# Reworking a nanobody against an Acidilobus Alba-like protein

The target is the DNA/RNA-binding protein Alba-like domain-containing protein from Acidilobus.

Target sequence: MESRSRINVTSSSSAEDYALQAILEFNKGFKQVELYADSDDACKLVDVYLIMKQRMGEALRVVSADVGSSRPRGRNAGYLSIIIERLA

Starting nanobody, numbered sequentially along the chain: EVQLVESGGGVVQPGGSLRLSCAASGFISDDAVMSWVRQAPGKGPEWVSSIIWDSDGALYADSVKGRFTISRDNSKNTLYLQMNSLRPEDTALYYCAKEDYTKPGDKYSSQGTLVTVSS

Predicted complex (target, then binder):
């Protein structure tokens, strides 16, 4: 099974629903999940990560976290990306 | 060891309802994801719904949202799928599955119960 799935965290679902989605991606066999949000939804993405950390404990590893601009030429919507991995 | 045994399948007319049950023999941990999966004739498996055993967090496939409800009864060690407003395209073998999200590769599934929606 290949390595990474991406979940775009938006206003359309709750943080708990996105956490369940991430768990289902791991159960499908993805080793890593990228949680991605524009800056408008960055707080929800942090909530999703914290739910994942609370549920998975030592079975969860943060591979990377990244912040940046989704429009590098202009003043911008920023983004936040957290890549997580299931170990156990 | 966990065994999963489902029941409640049968023949029903379009617009009707059925409730599927999936009884587990053995301990189900707080980390379990319990799922319903269906396989229509000539098609591959289709995920229907999942719930975390010790949580209210439930997700549904778009094709069943608003019509199906997943639930559990911890005192009976049993997972349920309430299926309302059934359509002919819901005809399939339905089975339940368990996997702990902290222990990858430790999966269990039932044999399946046939649901036929036909007039």
């Amino acid at each position: 099974m290949e390595s990474r799935s991406r979940i775009n965290v938006t206003s359309s679902s709750s943080a708990e629903d996105y956490a369940l989605q991430a768990i289902l991606e791991f159960n499908k066999g993805f080793k890593q999940v990228e949680l991605y949000a524009d800056s408008d939804d960055a707080c929800k993405l942090v909530d999703v990560y914290l739910i994942m950390k609370q549920r998975m404990g030592e079975a969860l590893r943060v591979v990377s976290a990244d912040v940046g601009s989704s429009r590098p030429r202009g003043r911008n919507a920023g983004y936040l990306s957290i890549i997580i991995e299931r170990l156990a | 060891e966990v065994q999963l045994v489902e029941s409640g399948g049968g023949v029903v007319q379009p617009g009707g309802s059925l409730r599927l049950s999936c009884a587990a023999s053995g301990f189900i941990s707080d980390d379990a994801v319990m799922s319903w999966v269906r396989q229509a004739p000539g098609k591959g498996p289709e995920w229907v719904s999942s719930i975390i055993w010790d949580s209210d967090g439930a997700l549904y496939a778009d094709s069943v949202k608003g019509r199906f409800t997943i639930s559990r009864d911890n005192s009976k060690n049993t997972l349920y799928l309430q299926m309302n407003s059934l359509r002919p395209e819901d005809t399939a073998l339905y089975y339940c599955a368990k996997e702990d999200y902290t222990k990858p590769g430790d999966k269990y599934s039932s044999q399946g119960t046939l649901v036929t929606v036909s007039s």

All structures and binding outcomes here are computed rather than measured.

## 1. S50M

Against the starting sequence, the S50M mutant loses heavily on predicted affinity. Binder S50, at the base of the CDR2 loop, rests against L24 on a target helix. With methionine there, the complex cannot be placed reliably, perhaps because the longer side chain lacks room.

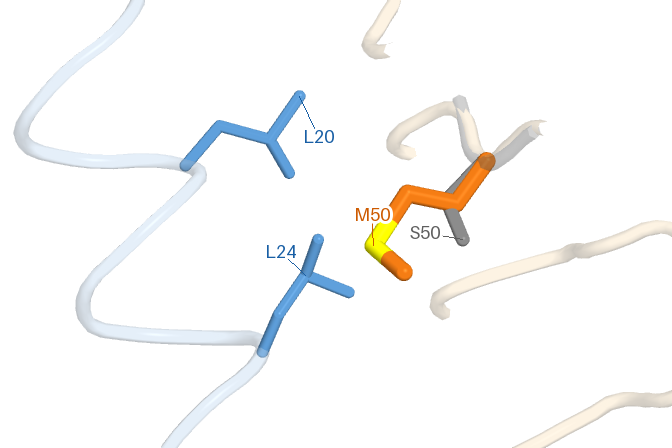
S50M on the earlier pose, with the old side chain gray, the new one orange and target L20 and L24 blue. Dashes in these pictures mark polar contacts in a single prediction; only those that persist from model to model count as bonds in the text.

## 2. G57Y

The binder is changed by G57Y, and predicted binding is enhanced. Glycine at this CDR2 position only grazes target L20, whereas tyrosine lies across target D17, L20, Q21 and L24. The broad ring probably helps by covering the leucines on this helix face.

Elsewhere, binder S35 gains a hydrogen bond to target N27, and binder D54 and E99 gain salt bridges to target R55 and R86, respectively. Binder Y101 loses its backbone hydrogen bond to target R86. This mutant becomes the parent sequence, on which further replacements are made.

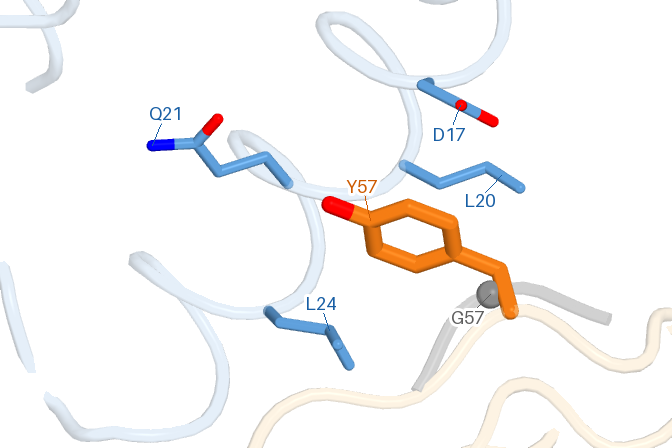
G57Y beside target D17, L20, Q21 and L24, with the old binder laid onto the new pose.

## 3. Y57Q/T102I

The Y57Q/T102I mutant is predicted to lose much of its affinity. In the parent sequence, Y57 covers the target helix and T102, in CDR3, meets target M56. The mutant has no dependable binding mode. Losing the ring is a plausible cause, but the bulkier isoleucine may also contribute.

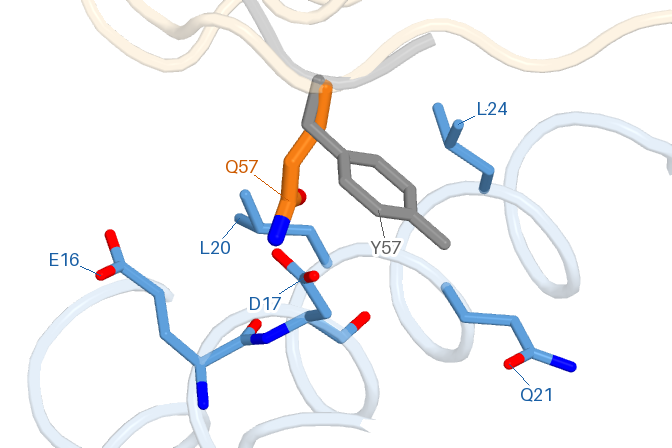
Y57Q on the earlier pose, with target E16, D17, L20, Q21 and L24.

## 4. D31Q/P104E

When D31Q/P104E is introduced into the parent sequence, modelled binding declines. Binder position 31, in CDR1, only brushes target R55 with either residue. In CDR3, P104 rests on target R86 and A88, while glutamate keeps only A88, although binder Y101 regains its backbone hydrogen bond to R86. Giving up proline's packing and rigidity may be the cost, but neither replacement is tested alone.

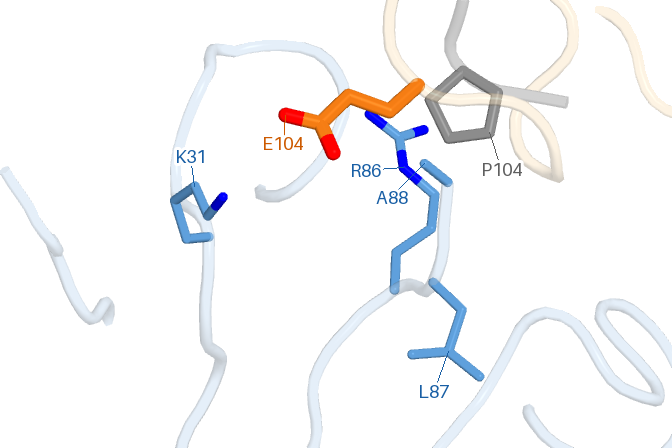
P104E with target K31, R86, L87 and A88.

## 5. D54E

Against the parent sequence, the D54E mutant wins on predicted affinity. Both acids form a salt bridge from CDR2 to target R55, so the contacts alone do not explain the gain. Glutamate's extra methylene may let the charges meet with less strain. D54E joins G57Y in the parent sequence.

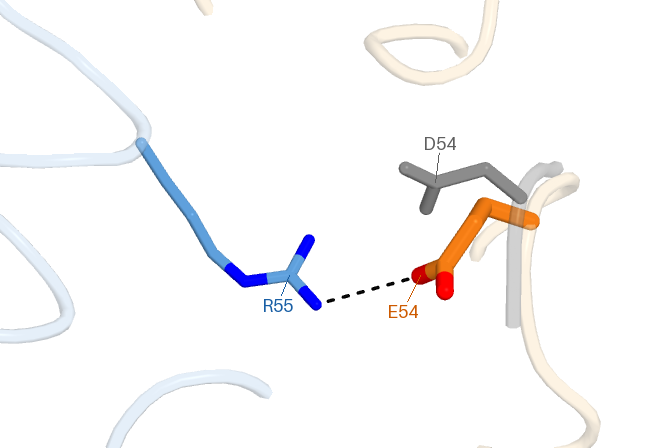
D54E with target R55.

## 6. S35T/T102W

The binder is changed by S35T/T102W, and severe impairment of binding is predicted. Binder S35, at the end of CDR1, hydrogen-bonds to target N27, and binder T102 touches target M56. The mutant yields no trustworthy complex. Threonine keeps a hydroxyl but adds a methyl, and tryptophan adds a large ring system, so either could crowd the interface.

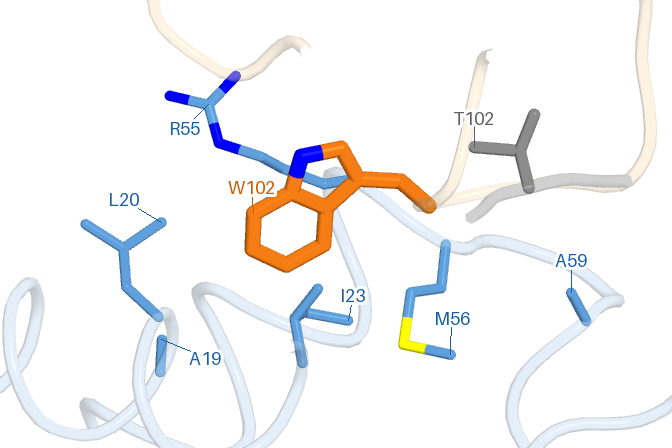
T102W with target A19, L20, I23, R55, M56 and A59.

## 7. I52V

The I52V mutant roughly keeps its predicted affinity. In CDR2, I52 sits against target L20, I23 and L24. Valine, one carbon smaller, retains both leucines and lets go of I23, suggesting that this contact is dispensable. With no clear gain, the parent sequence keeps I52.

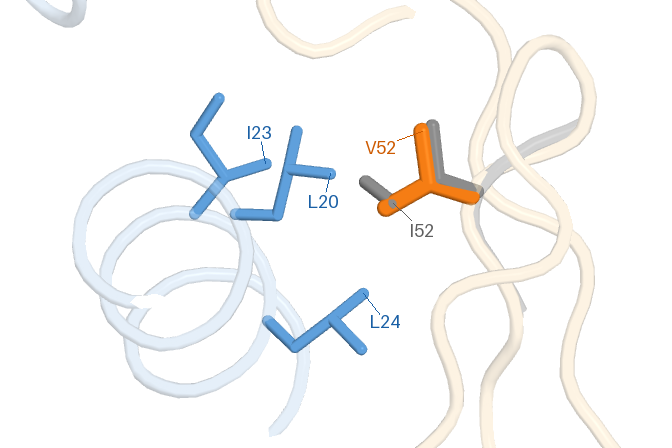
I52V with target L20, I23 and L24.

## 8. V33Y/Y57G

When V33Y/Y57G is introduced, computed binding declines steeply. In the parent sequence, V33 in CDR1 fits against target L24 and N27, along the helix that binder Y57 covers. The mutant cannot be positioned with confidence. Glycine undoes an earlier gain, and tyrosine may be too large for position 33, though its own effect is not isolated.

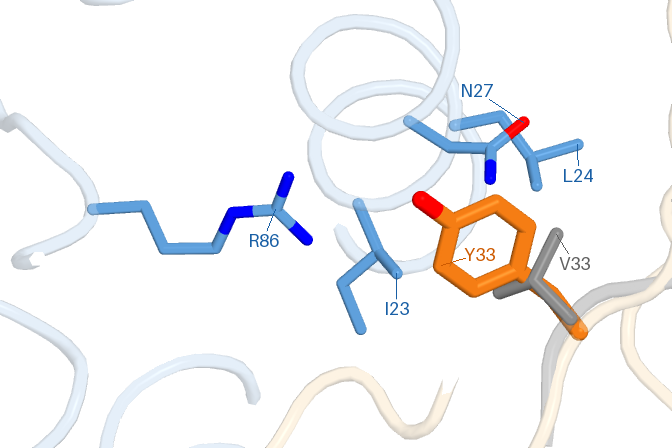
V33Y on the earlier pose, with target I23, L24, N27 and R86.

## 9. I52L/Y57F

Against the parent sequence, the I52L/Y57F mutant loses badly on predicted affinity. Phenylalanine touches the same target residues as tyrosine, leucine loses target I23, and binder T102 comes away from target M56. Because I52V also lost I23 without evident harm, the contacts do not readily explain so large a drop. Leucine's different branching or the missing tyrosine hydroxyl could be responsible.

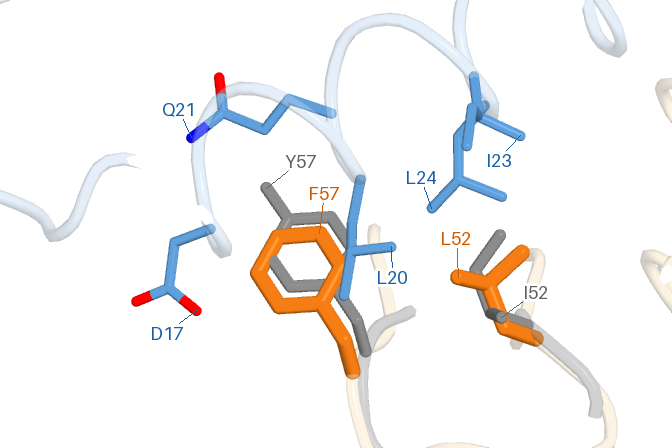
I52L/Y57F with target D17, L20, Q21, I23 and L24.

## 10. D31Y/D56G

The binder is changed by D31Y/D56G, and stronger binding is predicted. Binder position 31 still only skims target R55, and position 56, in CDR2, makes no lasting contact before or after. The gains lie elsewhere: binder S50 settles against target L24, and binder E99 against target N27.

The effect seems indirect, perhaps arising from reduced negative charge or from glycine letting CDR2 relax. Neither replacement can be credited alone, and both enter the parent sequence.

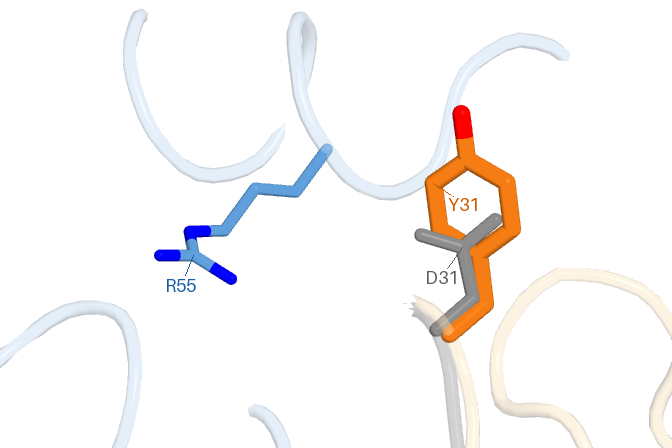
D31Y with target R55.

## 11. Y101N/P104S

The Y101N/P104S mutant suffers a large loss of predicted affinity. In the parent sequence, Y101 lies against target I23, R55 and M56 and hydrogen-bonds to R55, while P104 rests on target R86, L87 and A88. No reliable arrangement emerges for the mutant. Small polar residues probably cannot supply the packing of these CDR3 rings.

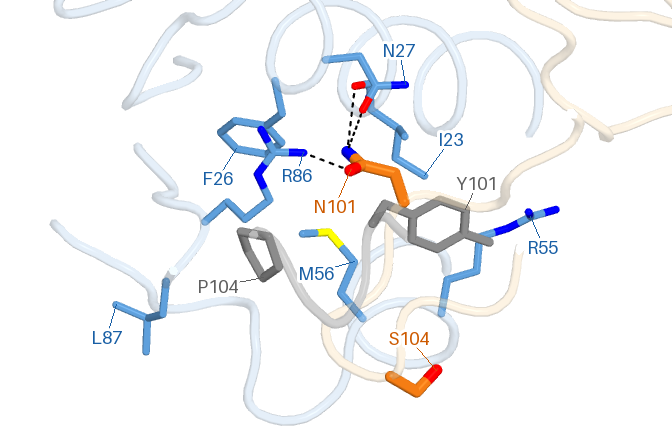
Y101N/P104S with target I23, F26, N27, R55, M56, R86 and L87.

## 12. Y101F

When Y101F is introduced into the parent sequence, predicted binding falls sharply. The replacement removes only a hydroxyl, yet the binder's placement becomes uncertain. This suggests that a ring against target I23 and M56 is not enough, and that tyrosine's polar end matters, plausibly through the hydrogen bond to target R55.

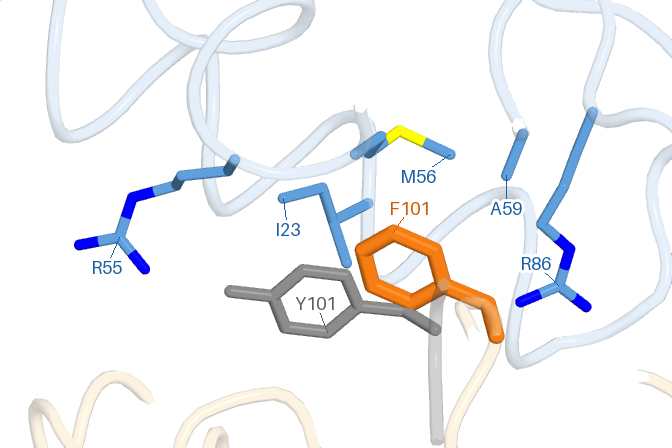
Y101F on the earlier pose, with target I23, R55, M56, A59 and R86.

## 13. Y57V

Against the parent sequence, the Y57V mutant loses by a wide margin on computed affinity. Valine reaches only target L20, giving up D17, Q21 and L24. The packing of binder S50 on target L24 and of binder E99 on target N27 also disappears. Hydrophobic character without tyrosine's reach appears insufficient here.

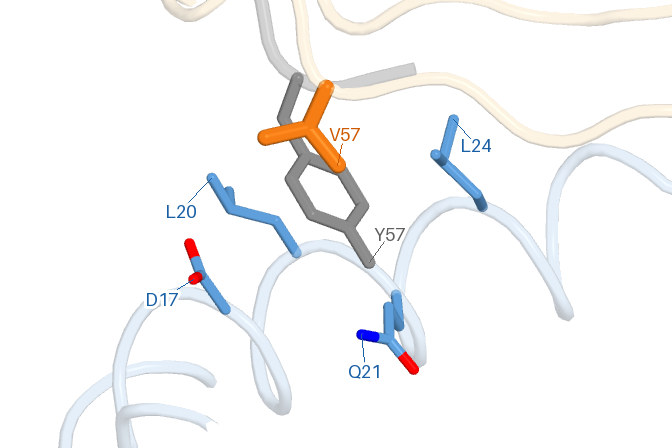
Y57V with target D17, L20, Q21 and L24.

## 14. E54Q

The binder is changed by E54Q, and modelled binding is greatly impaired. Glutamine is about the size of glutamate but is neutral, so it cannot form the salt bridge to target R55. No convincing complex is found. Since both aspartate and glutamate support the modelled interface, negative charge is the likely requirement.

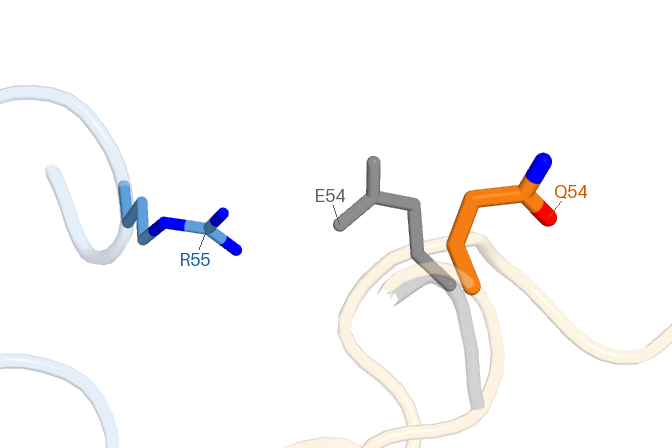
E54Q on the earlier pose, with target R55.

## 15. Y57S

The Y57S mutant is expected to lose a great deal of affinity. In place of tyrosine's broad contact, serine makes only glancing ones with target E16, L20 and R55, and the binder shifts. Binder W47 now meets target L24, and binder L59 meets target D17 and L20. Meanwhile, binder V33 leaves target L24 and N27, and binder S35 loses its hydrogen bond to N27. The tyrosine thus seems to help set the orientation of the whole nanobody.

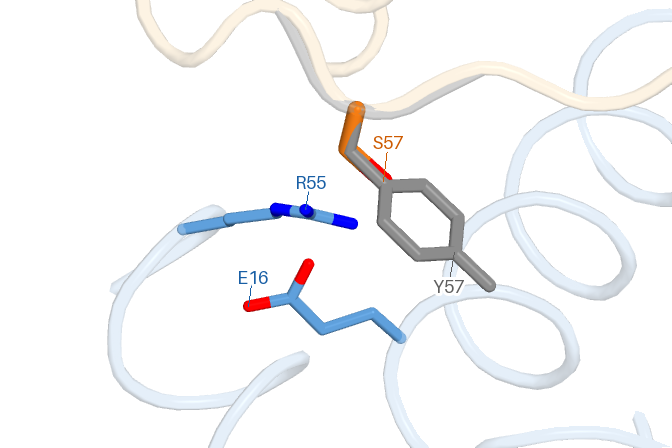
Y57S beside target E16 and R55, with the old binder laid onto the new pose.

## 16. S50T

When S50T is introduced into the parent sequence, predicted binding drops severely. Serine touches target L24 and hydrogen-bonds to target N27, while threonine keeps only the L24 contact. Binder V33, I52 and Y57 also lose target L24, I23 and Q21, respectively. Together with S50M, this suggests a site too tight for even an added methyl.

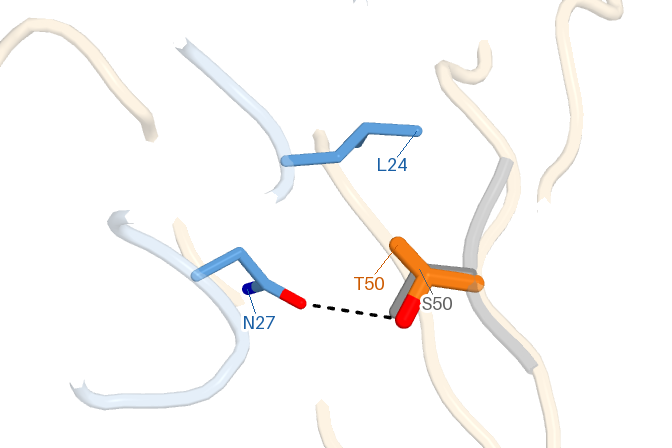
S50T with target L24 and N27.

## What the target wants from a binder

The best design carries D31Y/D54E/D56G/G57Y. Its interface is modelled with confidence, and it is predicted to bind far better than the starting nanobody.

Final sequence: EVQLVESGGGVVQPGGSLRLSCAASGFISDYAVMSWVRQAPGKGPEWVSSIIWESGYALYADSVKGRFTISRDNSKNTLYLQMNSLRPEDTALYYCAKEDYTKPGDKYSSQGTLVTVSS

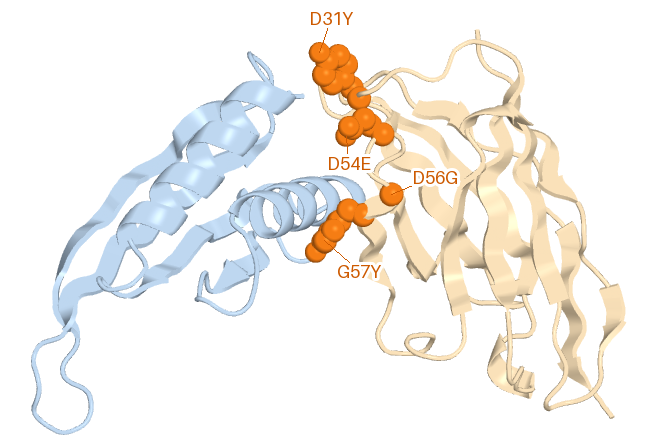
The final complex, with the target pale blue, the binder pale orange and side chains that differ from the start as orange spheres.

The predictions favor a binder that covers the target helix around L20 and L24 and offers polar partners to target N27, R55 and R86. Binder position 57 does best with tyrosine spanning that helix, supported by isoleucine or valine at 52. Target R55 is best served by an acid at binder position 54, preferably glutamate, and by tyrosine at 101.

Binder V33, S35 and S50 form a compact group around target N27, and serine is clearly preferred at 50. In CDR3, E99 pairs with target R86, T102 meets target M56, and P104 rests on the target's C-terminal end. Support for keeping binder positions 33, 35, 102 and 104, and for D31Y/D56G, comes only from paired replacements, and E99 is never varied.

The predictions argue against enlarging binder position 50, shrinking 57, neutralizing 54 or removing the hydroxyl at 101.